# Substitutions in a minibinder against cytochrome c2

A loop phenylalanine stands out on this face of Rhodospirillum rubrum cytochrome c2, the only aromatic residue in a site rich in lysines. The binder is a 76-residue minibinder that meets the site with two helices. All structures and binding outcomes here are computed rather than measured.

Target sequence: EGDAAAGEKVSKKCLACHTFDQGGANKVGPNLFGVFENTAAHKDNYAYSESYTEMKAKGLTWTEANLAAYVKNPKAFVLEKSGDPKAKSKMTFKLTKDDEIENVIAYLKTLK

Starting binder: SIRRMLRRQIARNERRIARDMRQIDRLVDEAIRLEASGKGDAARRKRETERVIEATMRDVRQGFREIAADEARLAQ

In silico complex, binder last:
Amino acid sequence: EGDAAAGEKVSKKCLACHTFDQGGANKVGPNLFGVFENTAAHKDNYAYSESYTEMKAKGLTWTEANLAAYVKNPKAFVLEKSGDPKAKSKMTFKLTKDDEIENVIAYLKTLK
Amino acid sequence: SIRRMLRRQIARNERRIARDMRQIDRLVDEAIRLEASGKGDAARRKRETERVIEATMRDVRQGFREIAADEARLAQ
């Protein structure tokens, strides 16, 4: 079980590209409020890549397991889940420590 | 060609962003450690670390802006 307070501190690594507050702006990446258990590519005003649009079309949702796999290796996740051999992700940053992954997901769960 | 040059600029900026993100990873971990420490000059060092994090984040965003500009030129 992750620690949301620790996760919020880890989430500072994401602030170059993301906002977390309700109604926050899409920046380089989309605002992440409400991401947990929502569909992939759900923000209306953000230009998702074709691979993310394909994941949405396949019904992918951001479960705890999907978020954990995604942040650990975003490119590999998108390749697998989109089925697109040319899949790309702008999210070049990844978390490799399991406790950080668990904690950041606990934080994301609070953003509803 | 102009298109080849734009693609090379994009690649350079992608590497710049990757380096910056690795630095942000290290510096955020250091700021967390300093906050937990409470020893000596930890508060001052945390503030210094946070200033570098902020500067590095600005550089990441600048890199993405430059990539977006080059991609727009490639699309004509």

On the binder's first helix, Met21 and Asp25 rest against target Phe93, while Asp25 and Asp29 form salt bridges with target Lys13. Binder Val28 lies against target Lys12 and Lys13, and binder Ile32 and Glu35 meet target Lys9. On the second helix, Met57, Val60, Arg61 and Phe64 cover target Leu15, Ala16, Cys17 and Val28. Each candidate is built on the best design so far and compared with it.

## D25S

Our model suggests that D25S enhances recognition of the target. Aspartate pairs with target Lys13 but sits near the negative charge of target Glu100. Serine hydrogen-bonds to Lys13 and still touches target Phe93, so it may relieve repulsion while preserving a polar contact. D25S is carried forward.

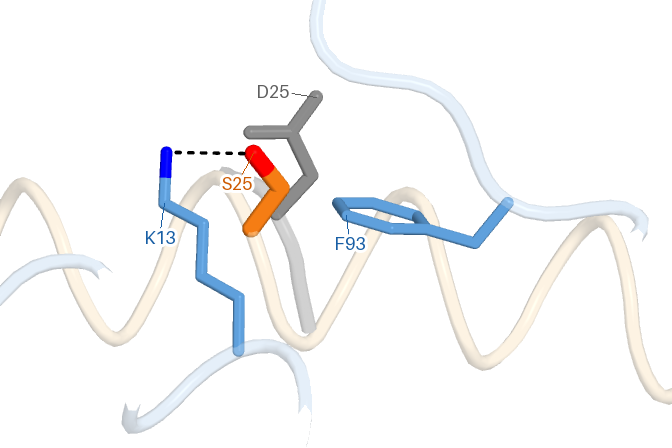
D25S beside target Lys13 and Phe93, with the old side chain gray, the new one orange and target residues blue. Each close-up shows one of several predicted models, with close polar atoms joined by dashes; the text follows the consensus of the predictions, so the two can differ.

## I24L + S25D + E50W

Carrying I24L + S25D + E50W, the binder forms a far weaker predicted interaction. Beforehand, Ile24 and Glu50 only graze target Lys13 and Lys12, respectively; afterward, the binder cannot be placed reliably. Undoing the favorable serine probably contributes, though its share is unknown.

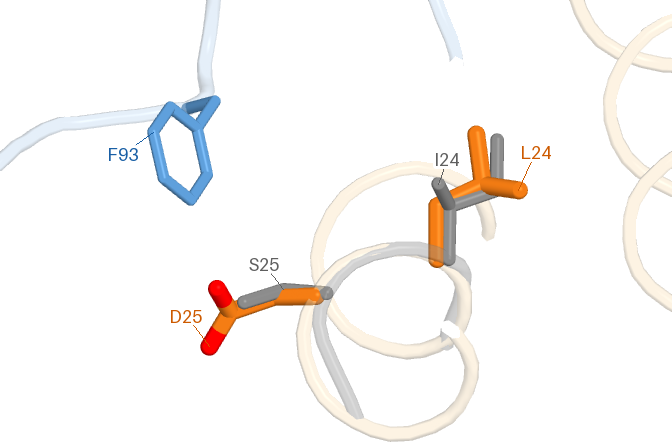
S25D and I24L near target Phe93, with the old binder overlaid on the new pose.

## D29E

Introducing D29E lowers the binder's predicted affinity. Asp29 bridges to target Lys13 close to target Glu100, whereas the glutamate variant has no dependable placement. The charge is unchanged, which suggests that side-chain length matters between these oppositely charged neighbors.

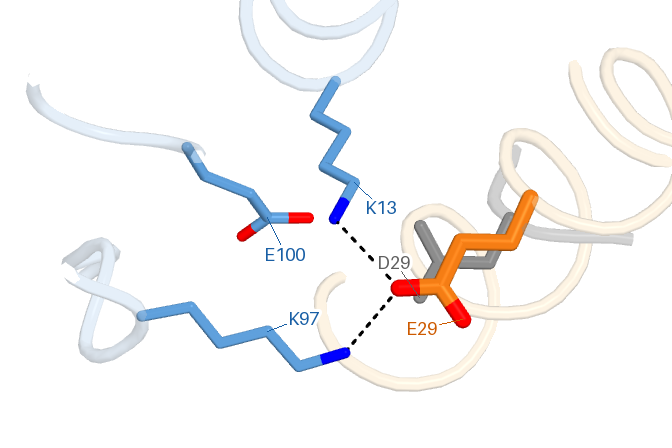
D29E with target Lys13, Lys97 and Glu100.

## M21I + M57I + F64Y

The M21I + M57I + F64Y variant is predicted to bind about as well as the best design so far. The isoleucines inherit the methionines' contacts with target Phe93, Leu15 and Ala16. Tyrosine keeps target Val28 but loses Cys17, and binder Arg61 gains contact with target Lys27. Largely conserved packing may explain the tie, and the substitutions are not kept.

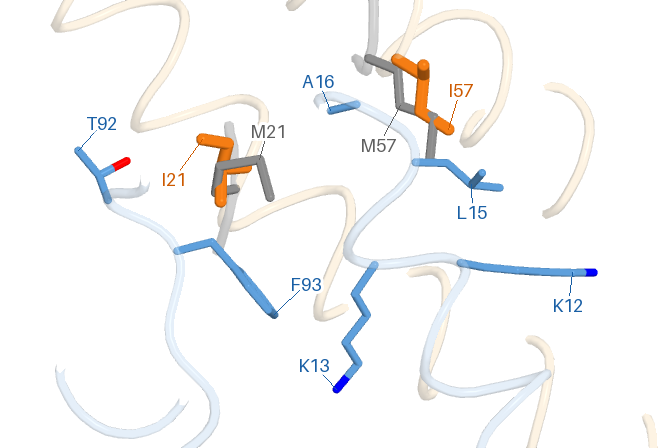
M57I and M21I with target Leu15, Ala16, Phe93 and neighboring residues.

## I24D + V28L + M57F

Our model suggests that I24D + V28L + M57F greatly hinders recognition. Binder Val28 had fitted against target Lys12 and Lys13, and Met57 against target Leu15 and Ala16, but the new arrangement is uncertain. Either the extra bulk or the charge at position 24 could be responsible.

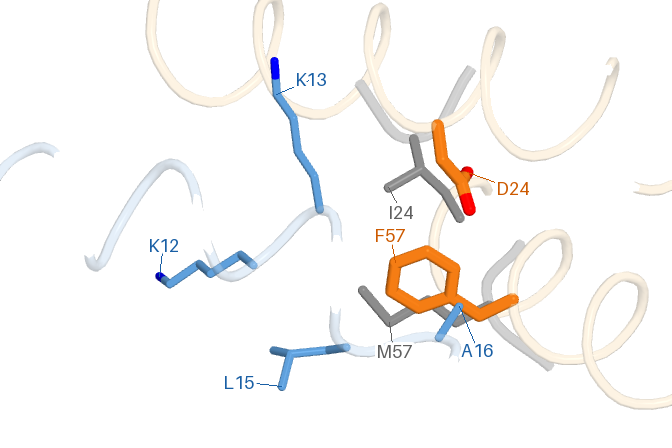
M57F and I24D with target Lys12, Lys13, Leu15 and Ala16.

## D29Q + E35Y + V60I

With D29Q + E35Y + V60I, the modelled interaction is far weaker. The candidate removes the acids that pair with target Lys13 and Lys9 and enlarges the side chain on target Ala16. Lost charge attraction is a plausible cause, although no trustworthy structure emerges to confirm it.

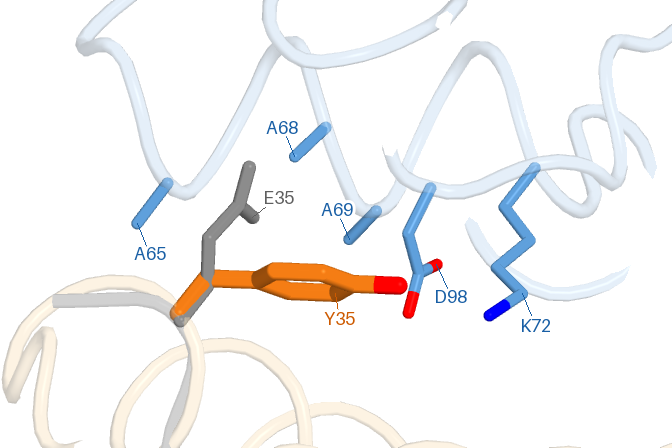
E35Y near target Ala65, Ala68, Ala69, Lys72 and Asp98, with the old binder overlaid on the new pose.

## I24A + E35Y + R61W

Introducing I24A + E35Y + R61W sharply lowers predicted affinity. Tyrosine cannot reproduce the salt bridge from Glu35 to target Lys9, and any benefit of removing Arg61's charge near target Lys27 fails to rescue the candidate. Its docking is too uncertain to single out a cause.

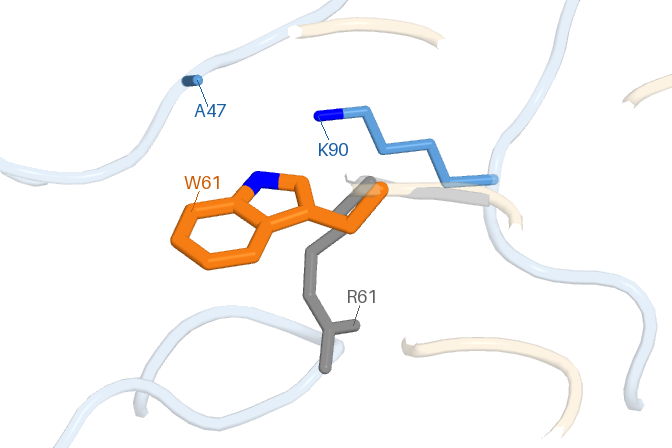
R61W near target Ala47 and Lys90, with the old binder overlaid on the new pose.

## M21H

The M21H variant is predicted to be a stronger binder than the best design so far. Methionine touches target Phe93; histidine keeps that contact and also lies against target Thr92, hydrogen-bonding to it. A ring with polar nitrogens seems suited to this pairing of aromatic and hydroxyl side chains. M21H is carried forward.

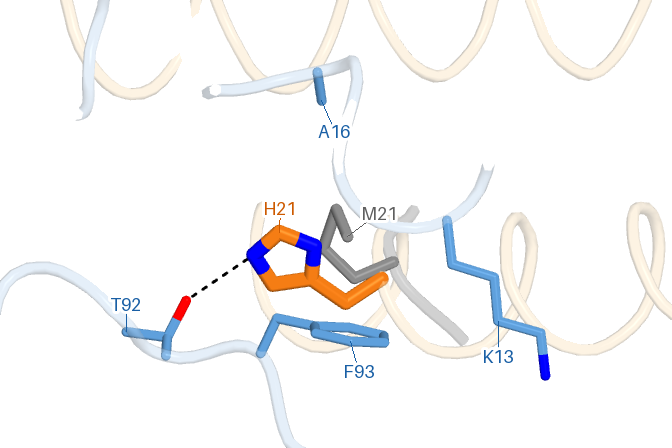
M21H with target Lys13, Ala16, Thr92 and Phe93.

## R7L + M57G + G63A

Our model suggests that R7L + M57G + G63A enhances recognition. Glycine gives up methionine's packing against target Leu15 and only brushes Ala16. Binder Arg61 gains contact with target Val28 but loses a hydrogen bond to the Leu15 backbone, while positions 7 and 63 make no lasting target contact. Less bulk at 57 may let the helix settle, and alanine at 63 may stabilize it, but neither effect is isolated. All three substitutions are kept.

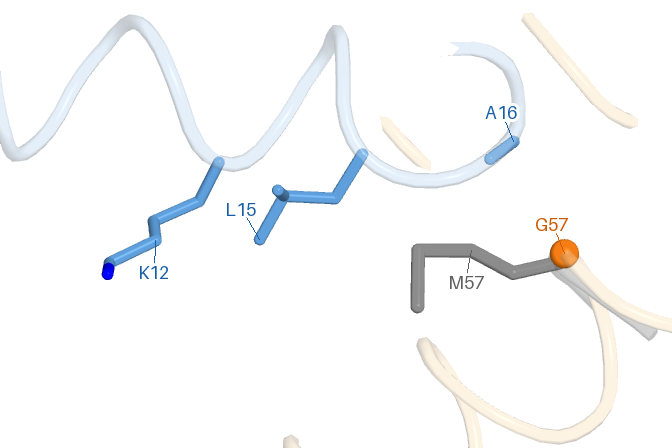
M57G with target Lys12, Leu15 and Ala16.

## I24Q + D29E + R61F

Carrying I24Q + D29E + R61F, the binder has a far weaker computed interaction. In the best design so far, Ile24 and Asp29 engage target Lys13, and Arg61 hydrogen-bonds to the backbone of target Ala16. The candidate finds no convincing position. Phenylalanine's side chain cannot donate that bond, and D29E is unfavorable alone, so several losses may combine.

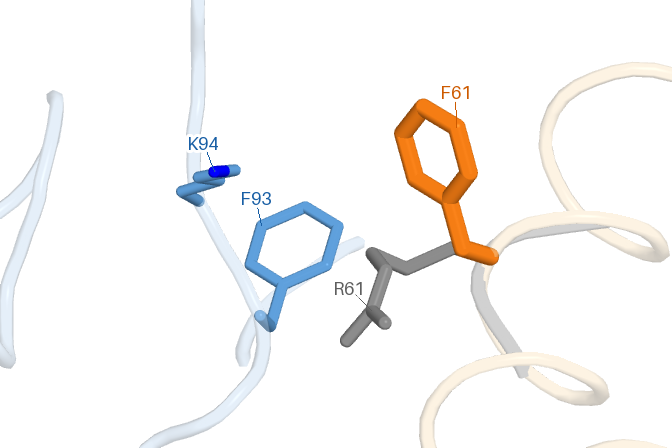
R61F near target Phe93 and Lys94, with the old binder overlaid on the new pose.

## V28E + E35D + F64W

Introducing V28E + E35D + F64W greatly reduces expected affinity. These substitutions put a charge where valine meets target Lys12 and Lys13, shorten the acid reaching target Lys9, and enlarge the ring against target Val28 and Lys90. Any could disturb the fit, and the new contacts are unresolved.

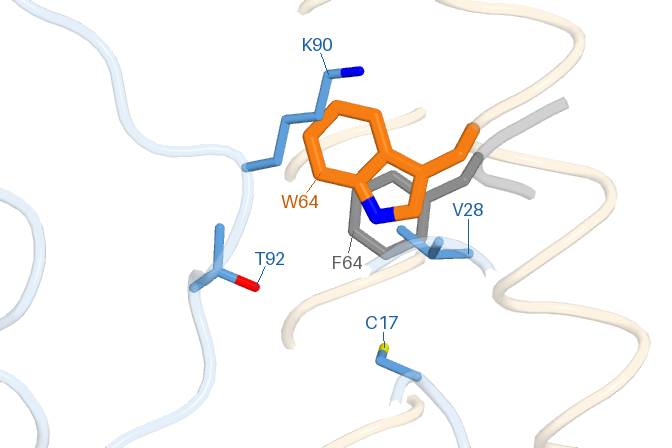
F64W with target Cys17, Val28, Lys90 and Thr92.

## F64H

The F64H variant is essentially no different from the best design so far in predicted binding. Histidine keeps contact with target Val28 but not Lys90. Binder Glu71 gains a salt bridge to target Lys88, while His21 and Ser25 lose their hydrogen bonds to the target. These changes may offset each other, and Phe64 stays.

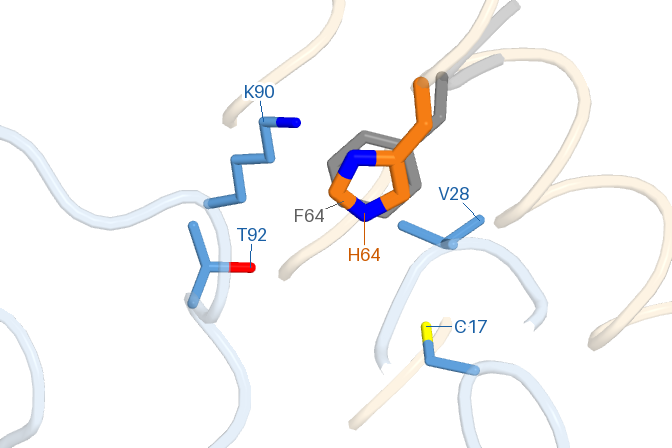
F64H with target Cys17, Val28, Lys90 and Thr92.

## S1G + F64H + A68D

Our model suggests that S1G + F64H + A68D slightly enhances recognition. Asp68 forms a salt bridge with target Lys90 where alanine had no stable contact, and His64 touches target Val28 and Lys90 as phenylalanine did. Binder His21 loses its hydrogen bond to target Thr92. Since F64H alone is neutral and position 1 has no regular partner, the new bridge is the likeliest explanation, though it is not isolated. All three are carried forward.

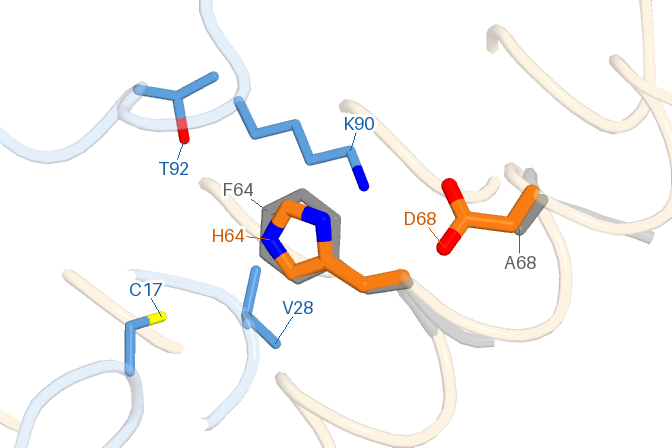
F64H and A68D with target Cys17, Val28, Lys90 and Thr92.

## V60I + R61A + D68R

With V60I + R61A + D68R, the predicted interaction is weaker. Ile60 only skims target Ala16 and Cys17, Ala61 loses arginine's hydrogen bond to the Ala16 backbone, and Arg68 forfeits the bridge to target Lys90. These losses apparently outweigh a new salt bridge between binder Glu50 and target Lys12.

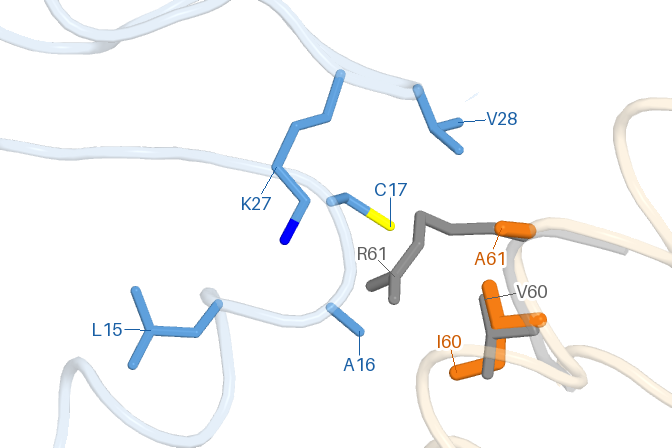
R61A and V60I with target Leu15, Ala16, Cys17, Lys27 and Val28.

## Q9M + G57M + D70A

Introducing Q9M + G57M + D70A steeply lowers modelled affinity. Met57 again rests on target Leu15 and Ala16, and binder Glu50 pairs with target Lys12. However, binder Arg61 loses its packing against target Ala16 and Val28, and His64 leaves target Lys90. Bulk at 57 may displace the helix, although positions 9 and 70 could act indirectly despite lacking persistent contacts.

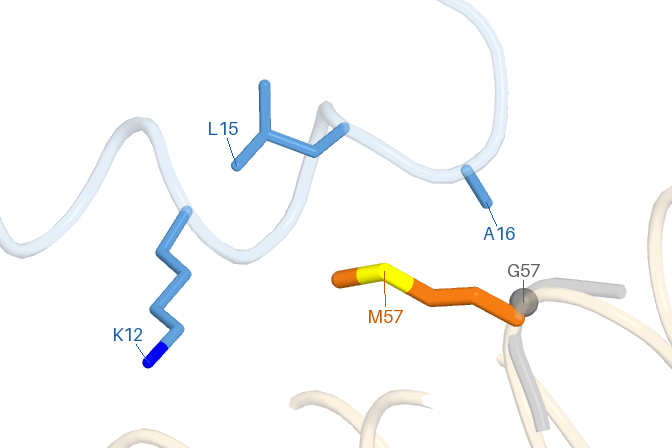
G57M with target Lys12, Leu15 and Ala16.

## S25W

The S25W variant is predicted to be a far weaker binder. Tryptophan touches target Lys13, Phe93 and Lys94 but sacrifices serine's hydrogen bond to Lys13. Elsewhere, binder Glu50 pairs with target Lys12 and His64 loses target Lys90. The large ring may shift the whole binder, so that broader local contact comes with a poorer overall fit.

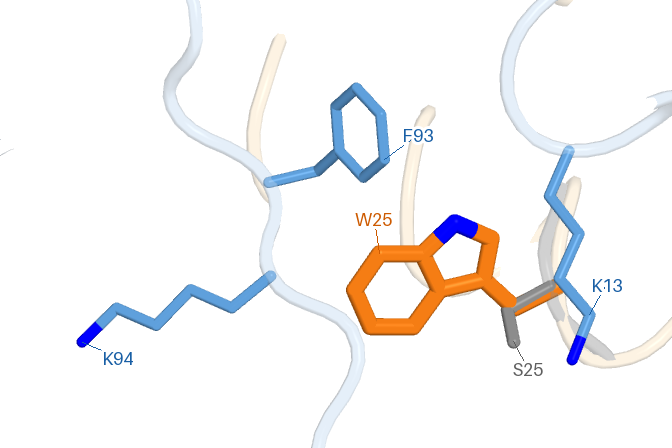
S25W with target Lys13, Phe93 and Lys94.

## E71D

Our model suggests that E71D has little effect on recognition. Glutamate only grazes target Lys88, and the shorter aspartate has no lasting contact, so there is probably little to lose. Glu71 stays.

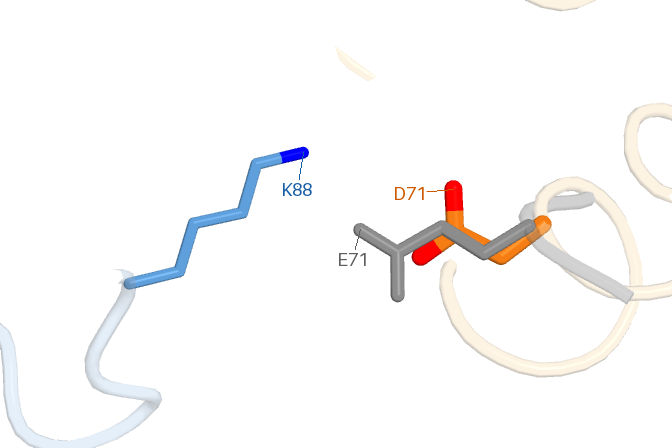
E71D with target Lys88.

## D29Y + R61Y + D68E

Carrying D29Y + R61Y + D68E, the binder forms a far weaker predicted interaction. The replaced residues supply salt bridges to target Lys13 and Lys90 and the hydrogen bond to target Ala16. The candidate cannot be positioned with confidence, perhaps because polar anchors on both helices change together.

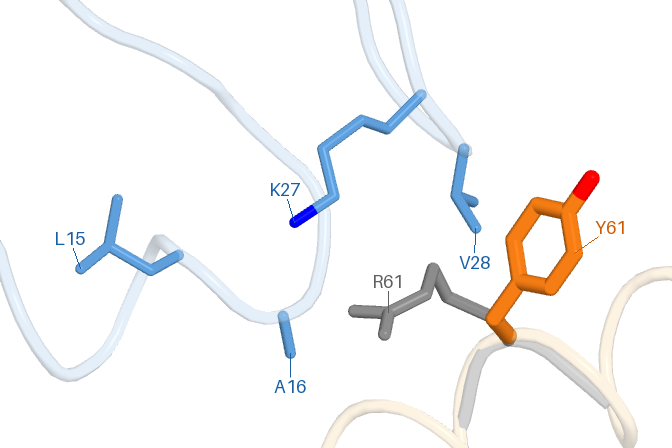
R61Y with target Leu15, Ala16, Lys27 and Val28.

## V28I + V60I + R65A

Introducing V28I + V60I + R65A greatly lowers predicted affinity. The isoleucines retain the valines' contacts with target Lys12, Lys13 and Ala16, and position 65 has no consistent target partner before or after. The contacts do not explain this loss.

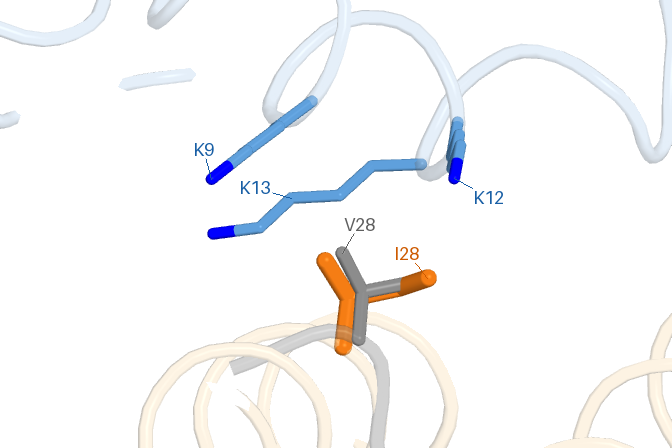
V28I with target Lys9, Lys12 and Lys13.

## The resulting design

The best design overall carries S1G + R7L + M21H + D25S + M57G + G63A + F64H + A68D. It is predicted to bind far better than the starting binder, with moderate confidence in the modelled interface.

Final binder: GIRRMLLRQIARNERRIARDHRQISRLVDEAIRLEASGKGDAARRKRETERVIEATGRDVRQAHREIDADEARLAQ

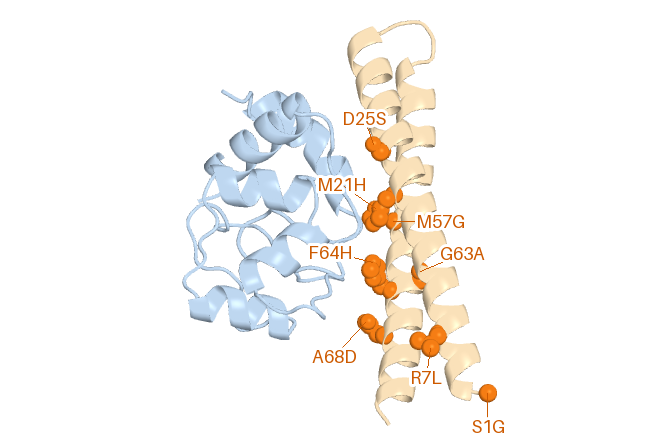
The final complex, with the target pale blue, the binder pale orange and side chains that differ from the start as orange spheres.

## What this target wants from a binder

On the first helix, the predictions favor surrounding target Lys13 with a small, neutral hydrogen-bonding residue at 25, aspartate at 29, and aliphatic packing from Ile24 and Val28, with Ile32 against target Lys9. Histidine is preferred to methionine at 21, beside target Phe93, although its hydrogen bond to target Thr92 does not persist. Single substitutions support the choices at 21, 25 and 29.

On the second helix, the predictions favor valine at 60 against target Ala16, arginine at 61 reaching that residue's backbone, and aspartate at 68 facing target Lys90. Either phenylalanine or histidine serves at 64, against target Val28. The preferences at 60, 61 and 68, like that for glycine at 57, rest on combined substitutions and are less certain.

The predictions argue against aspartate or tryptophan at 25 and against lengthening the acid at 29. Every candidate that enlarges binder Val28 or Val60, or replaces Ile24, Glu35 or Arg61, also fares worse, though always alongside other changes. Overall, the modelled site appears to favor well-placed polar contacts over added bulk.